User: The target is an archaeal ArnR1-like winged helix-turn-helix domain-containing protein, and the starting design is a 66-residue minibinder.

Target sequence: MSGRRIMQRSRWELILDILGVISDEGRRAKKTRIMKKAYLDWWSFEKYFAKLQERGFVEKIEDPAVGTIYGLTERGKDLQGRLKDVGAILQ

Starting binder: DEIELDDPEDEKIFKKLVKDNPFSKEDILFIKKIFKEKLKNGVKDPEKGLKIIIKLMKGQLKLFNQ

How does the binder sit on the target?

Expert: All the structures and binding effects here are computed predictions, with no laboratory measurement behind them. The binder uses its second and third helices. On helix 2, E26 and D27 meet target R11, F30 lies against target W12, E13 and V86, and K33 forms a salt bridge with target E13. Further along, I34, E37 and K38 cover the target's hydrophobic patch of V86, I89 and L90.

On helix 3, I53 and L56 reach that same patch, while M57, Q60 and L61 gather around target W12. Binder L63 and F64 rest against a surface that includes target F57 and L79.

User: Each trial is compared with the best design so far, the parent sequence. What does M57I do?

Expert: With M57I the modelled interface improves, and the edit is carried forward. On helix 3, methionine lies against target W12, whereas isoleucine meets target V86. Binder N65 also gains a hydrogen bond to target R55. A shorter, less flexible hydrophobic side chain may fit this space more neatly.

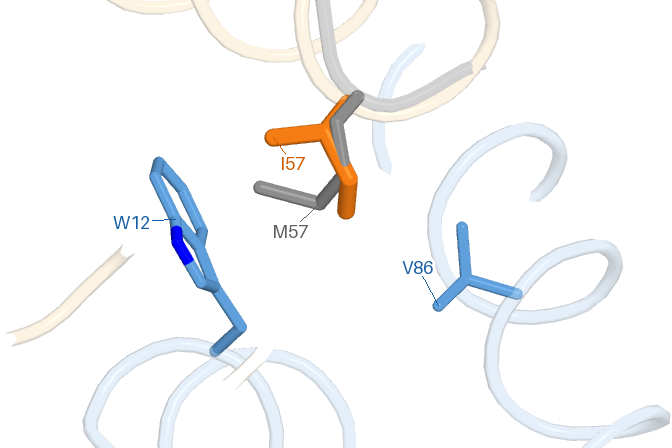
M57I beside target W12 and V86, with the old side chain gray, the new one orange and target residues blue. The close-ups each come from a single predicted structure, whose polar contacts are dashed; a bond that most other predictions lack is treated as absent in the text.

User: What about F30L on helix 2?

Expert: F30L is predicted to be strongly deleterious, so F30 stays. In the parent sequence its ring spans target S10, W12, E13 and V86; with leucine, the binder cannot be placed reliably. Leucine is still hydrophobic, which suggests that the ring's breadth and flat shape matter.

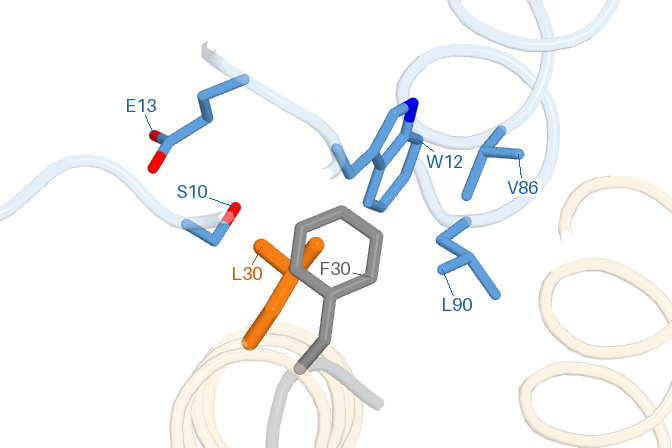
F30L with target S10, W12, E13, V86 and L90.

User: How does L63S fare?

Expert: L63S makes the modelled interaction much weaker and is dropped. Near the end of helix 3, leucine nestles among target F57, D78, L79 and R82, while its backbone hydrogen-bonds to target R75. The serine variant has no dependable binding arrangement. Its small polar side chain probably leaves that surface uncovered.

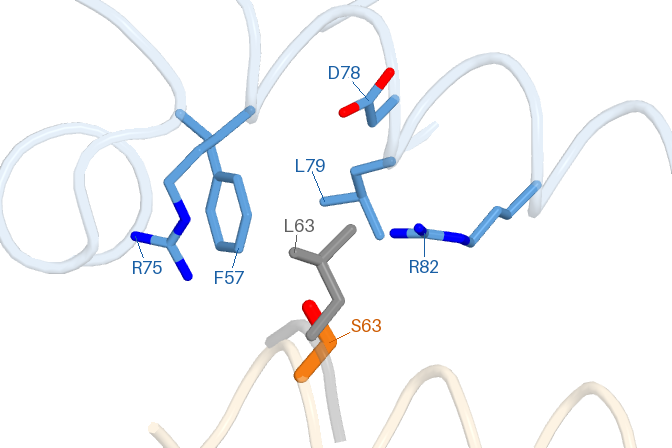
L63S among target F57, R75, D78, L79 and R82.

User: And Q60Y?

Expert: Q60Y is computed to be highly unfavorable, leaving the parent sequence unchanged. Glutamine on helix 3 touches target W12 and R82. With tyrosine, the binder's position is uncertain, so new contacts cannot be described. A bulky, rigid ring may simply need more room than is available.

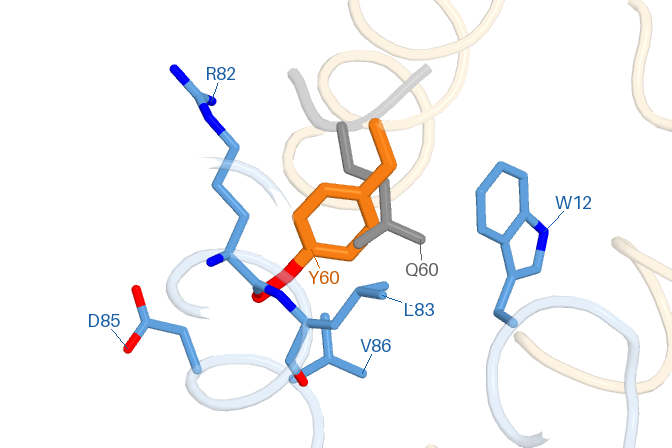
Q60Y with target W12, R82, L83, D85 and V86.

User: What happens with L63F?

Expert: The modelled interface deteriorates with L63F, so leucine remains. Phenylalanine still touches target F57, D78, L79 and R82, but the backbone hydrogen bond to target R75 disappears. Binder I34 loses target V86 and I89, and binder F64 loses its backbone bond to target R55. New hydrogen bonds from binder K38 and N65 do not make up the difference. The larger ring may shift how the whole binder sits.

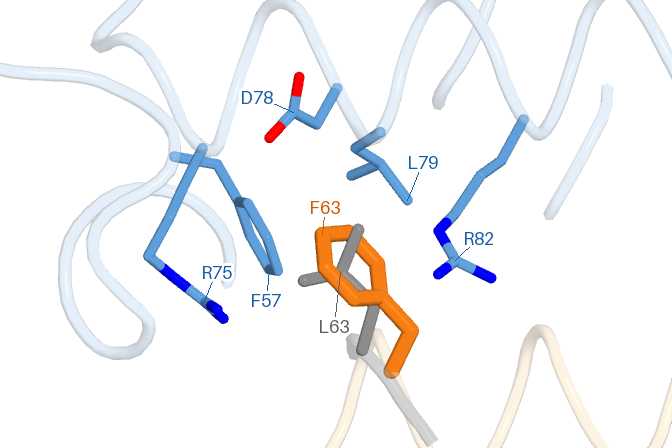
L63F among target F57, R75, D78, L79 and R82.

User: What does I53L do?

Expert: I53L is predicted to be neutral and is not adopted. Isoleucine on helix 3 only grazes target I89, and leucine makes fuller contact. Binder K38 gains a hydrogen bond to that residue's backbone and binder L56 reaches target D85, but binder I34 loses target V86. These changes may roughly cancel.

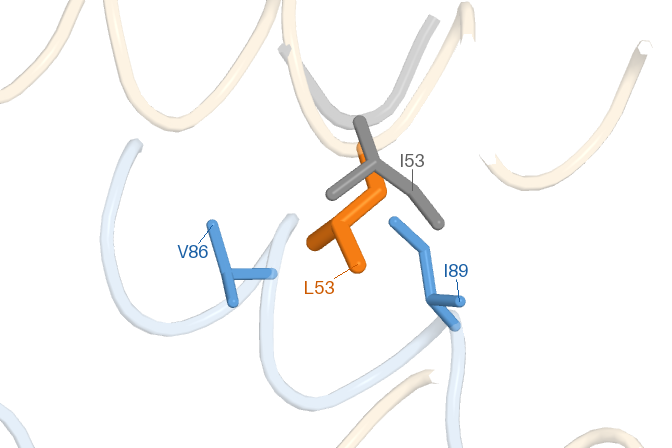
I53L beside target V86 and I89.

User: How about N65V?

Expert: With N65V the modelled interaction gets far weaker, and N65 is retained. At the end of helix 3, asparagine hydrogen-bonds to target R55. Valine's side chain cannot do this, and the variant yields no trustworthy complex. Losing that polar link is a plausible cause, though valine may also suit the helix end poorly.

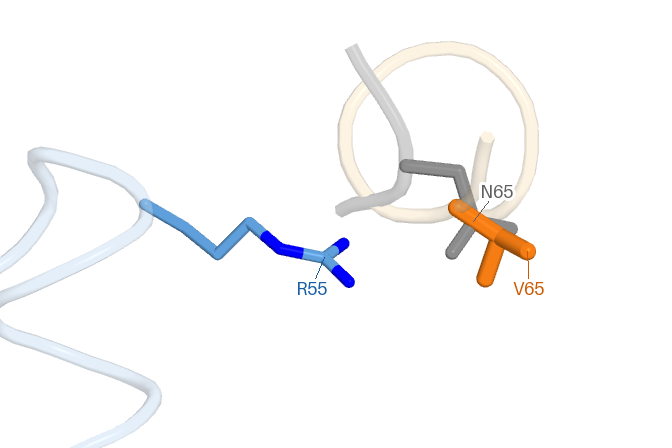
N65V laid onto the earlier design's pose, beside target R55.

User: What is the effect of E37D?

Expert: E37D is computed to be unfavorable and is set aside. Glutamate on helix 2 rests against target L90, which aspartate hardly reaches, and binder I34 loses contact with target V86. Since the charge is unchanged, glutamate's extra length appears to be what helps.

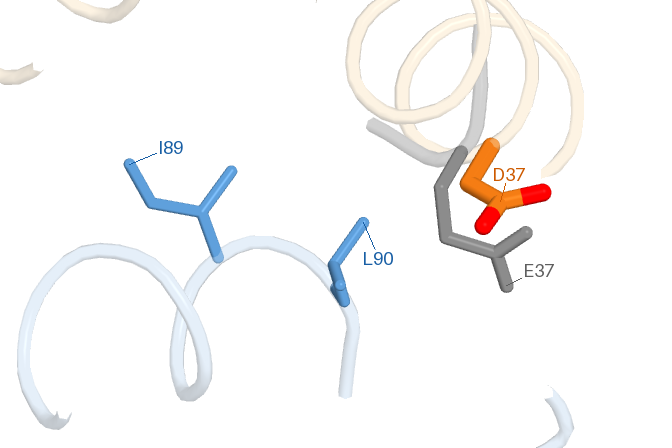
E37D beside target I89 and L90.

User: And S24W?

Expert: The modelled interface deteriorates sharply with S24W, so serine stays. It sits in a binder loop and makes no consistent target contact, yet the tryptophan variant cannot be positioned with confidence. The contacts do not explain this result.

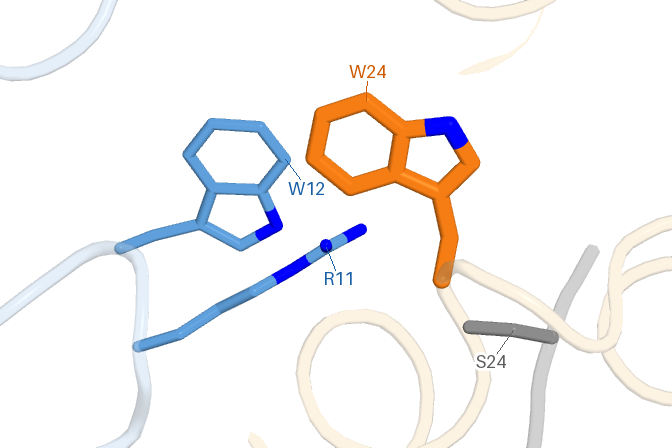
S24W laid onto the earlier design's pose, near target R11 and W12.

User: How does I34N fare?

Expert: I34N is predicted to be severely deleterious and is discarded. From helix 2, isoleucine touches target V86, I89 and L90; with asparagine, no reliable arrangement emerges. An amide facing these hydrophobic side chains would probably give up water without finding hydrogen-bond partners in return.

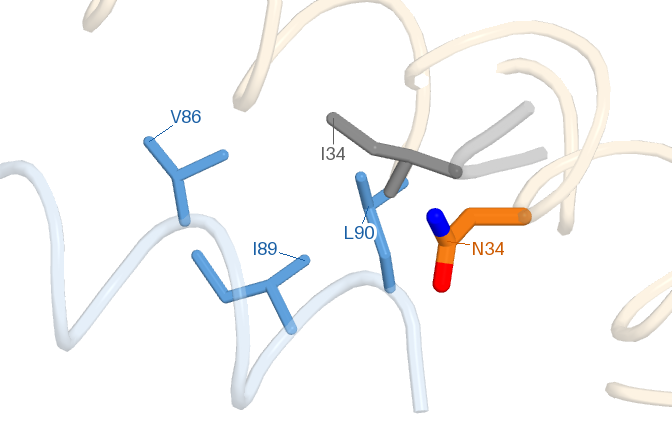
I34N with target V86, I89 and L90.

User: What happens with Q60V?

Expert: Q60V makes the modelled interaction much stronger, and it joins M57I in the parent sequence. Valine keeps glutamine's contacts with target W12 and R82 and adds target L83. Binder I53 and L56 also settle against target I89. A compact nonpolar side chain seems to suit this largely hydrophobic spot, perhaps letting helix 3 sit more snugly.

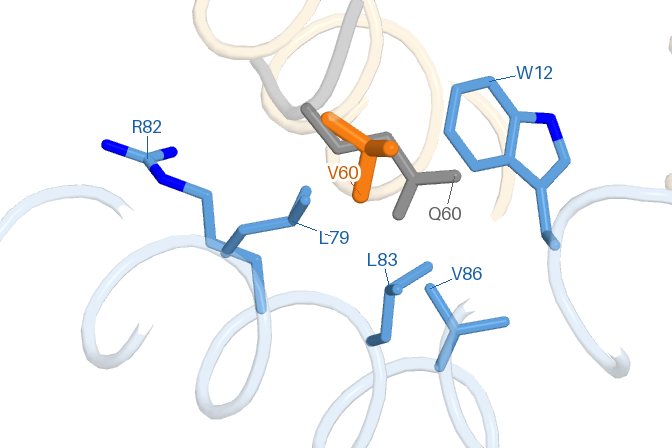
Q60V among target W12, L79, R82, L83 and V86.

User: What about K33W?

Expert: K33W is computed to be favorable and is carried forward too. Lysine on helix 2 forms a salt bridge with target E13, but also lies near the positive charge of target R5. Tryptophan instead rests against target R4 and L90, while binder I34 loses its L90 contact. The broad ring and relief from charge repulsion may together outweigh the lost salt bridge.

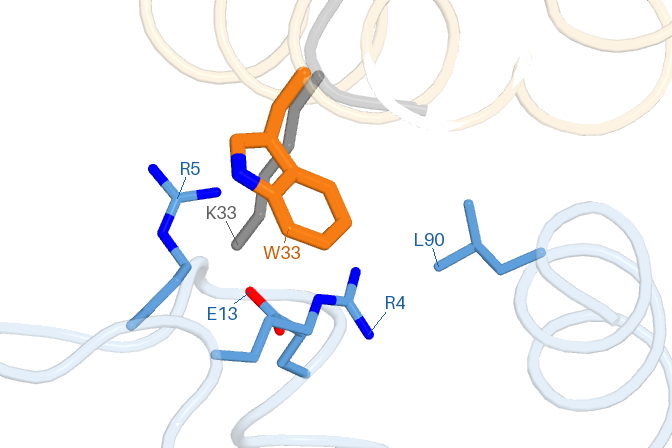
K33W with target R4, R5, E13 and L90.

User: What does L56R do?

Expert: The modelled interaction gets weaker with L56R, so leucine is kept. From helix 3 it covers target D85, V86 and I89. Arginine still touches V86 and hydrogen-bonds to the target backbone at D85, V86 and A88, but gives up I89. Binder E37 also loses target L90. The added polar bonds apparently cannot replace the nonpolar coverage.

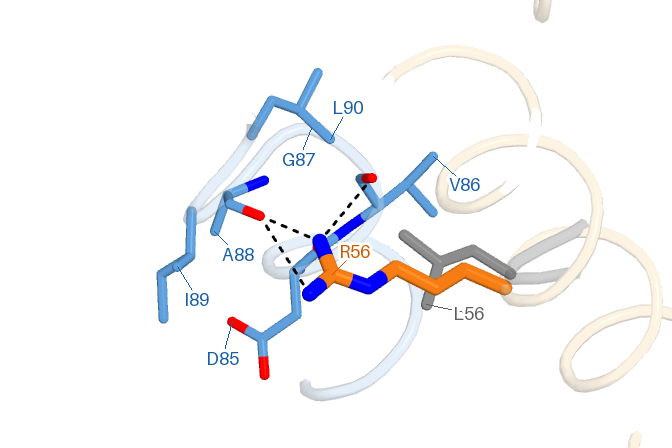
L56R with target D85, V86, G87, A88, I89 and L90.

User: And K38R?

Expert: K38R leaves the modelled interaction about the same, and the parent sequence keeps lysine. Both side chains reach from helix 2 to target I89, with arginine adding a hydrogen bond to its backbone. Binder I34 regains target L90, while binder Q66 loses a hydrogen bond to target R75. It looks like an even trade.

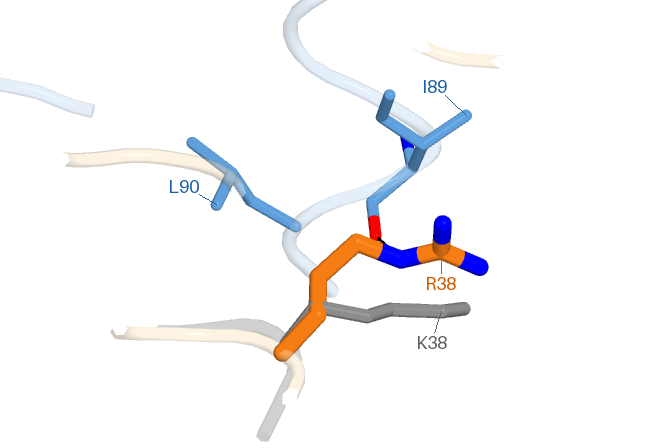
K38R beside target I89 and L90.

User: How does L61W fare?

Expert: L61W is computed to be very unfavorable and is not retained. Leucine on helix 3 sits against target W12, whereas tryptophan only brushes target R11 and W12. Binder E26 gains contact with target S10, and binder D27 with target W12. Despite those gains, the large ring probably cannot reproduce leucine's close fit.

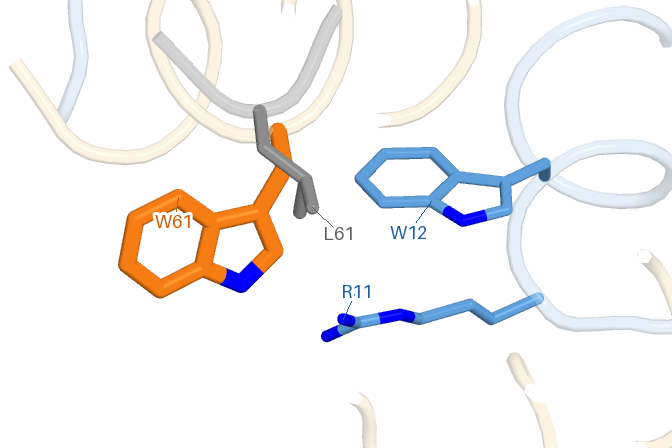
L61W beside target R11 and W12.

User: What is the effect of E26Y?

Expert: With E26Y the modelled interface deteriorates, so glutamate stays. On helix 2, it lies along target R11 and hydrogen-bonds to that residue's backbone. Tyrosine finds no lasting target contact. A carboxylate likely suits this site because it can accept a backbone hydrogen bond next to a positive side chain.

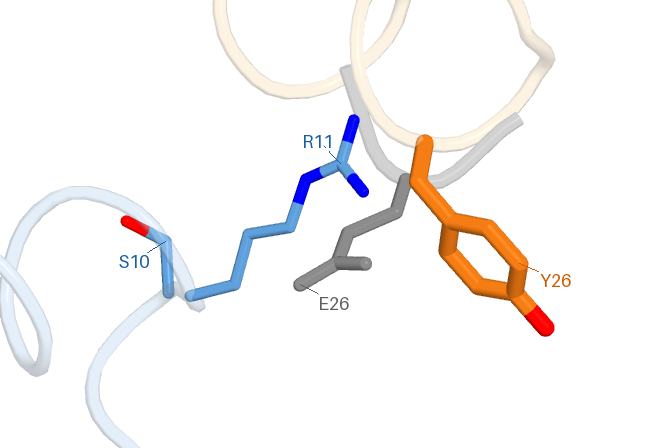
E26Y beside target S10 and R11.

User: What happens with V60Y?

Expert: V60Y makes the modelled interaction far weaker, and valine remains. Valine fits against target W12, R82 and L83, while the tyrosine variant has no well-defined placement. This echoes Q60Y in a different parent sequence, supporting the idea that the space is too tight for tyrosine.

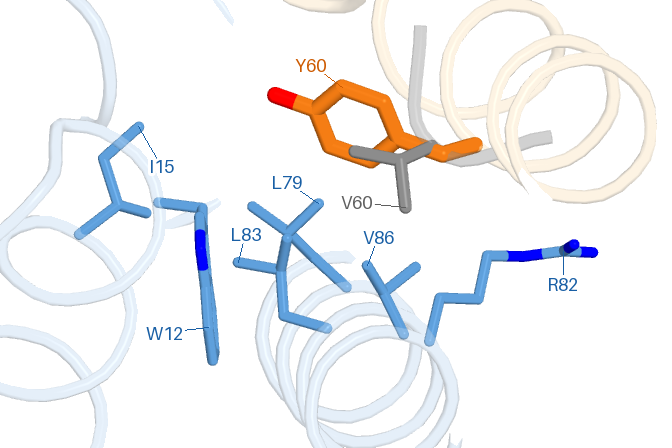
V60Y among target W12, I15, L79, R82, L83 and V86.

User: How about L63N?

Expert: L63N is predicted to be deleterious and is left out. Asparagine keeps the backbone bond to target R75 and the contact with target R82, and it hydrogen-bonds to target D78. However, leucine's contacts with target F57 and L79 vanish. Binder Q66 also loses its bond to target R75, though binder I34 regains target L90. Taken with serine and phenylalanine, this suggests that both hydrophobicity and size matter here.

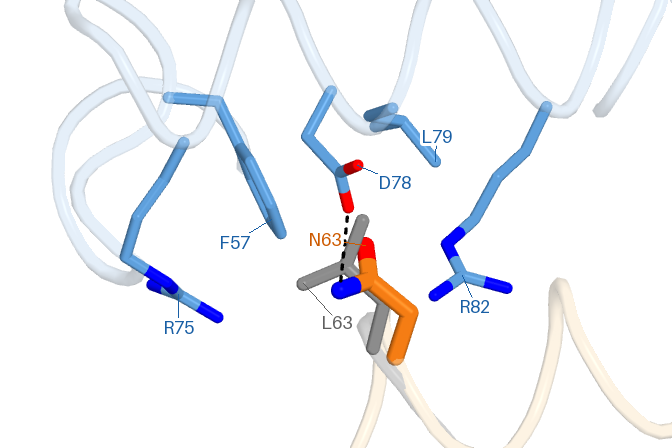
L63N among target F57, R75, D78, L79 and R82.

User: Where does that leave the design?

Expert: The best design overall carries K33W, M57I and Q60V, and its modelled interaction is much stronger than that of the starting design. Its interface is predicted with confidence.

Final binder: DEIELDDPEDEKIFKKLVKDNPFSKEDILFIKWIFKEKLKNGVKDPEKGLKIIIKLIKGVLKLFNQ

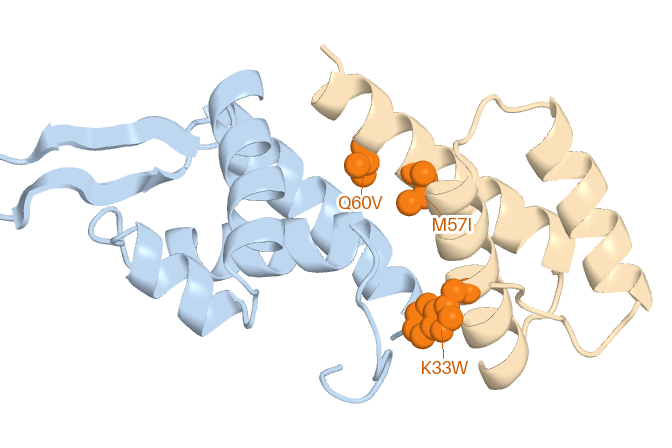
The whole final complex, with the target pale blue, the binder pale orange and side chains that differ from the start as orange spheres.

User: What does this target want from a binder?

Expert: The predictions favor closely fitted hydrophobic side chains around target W12 and along the target helix bearing L79, L83, V86, I89 and L90. On binder helix 2, that means aromatic rings at F30 and W33 and a nonpolar I34. On helix 3, it means compact, branched residues at I57 and especially V60, with leucines at 56, 61 and 63. Binder F64 also contacts target W12 and F57, though no trial tests it.

Around that core, the predictions favor binder E26 at the backbone of target R11, N65 bonded to target R55, and E37 long enough to reach target L90. Binder positions 53 and 38 tolerate the conservative edits tried, with no predicted gain.

They disfavor bulky rings at binder positions 24, 26, 60, 61 and 63, smaller replacements at 30 and 37, and polar or charged replacements at 34, 56 and 63. In these models, an extra hydrogen bond does not repay the loss of a well-fitted hydrophobic contact.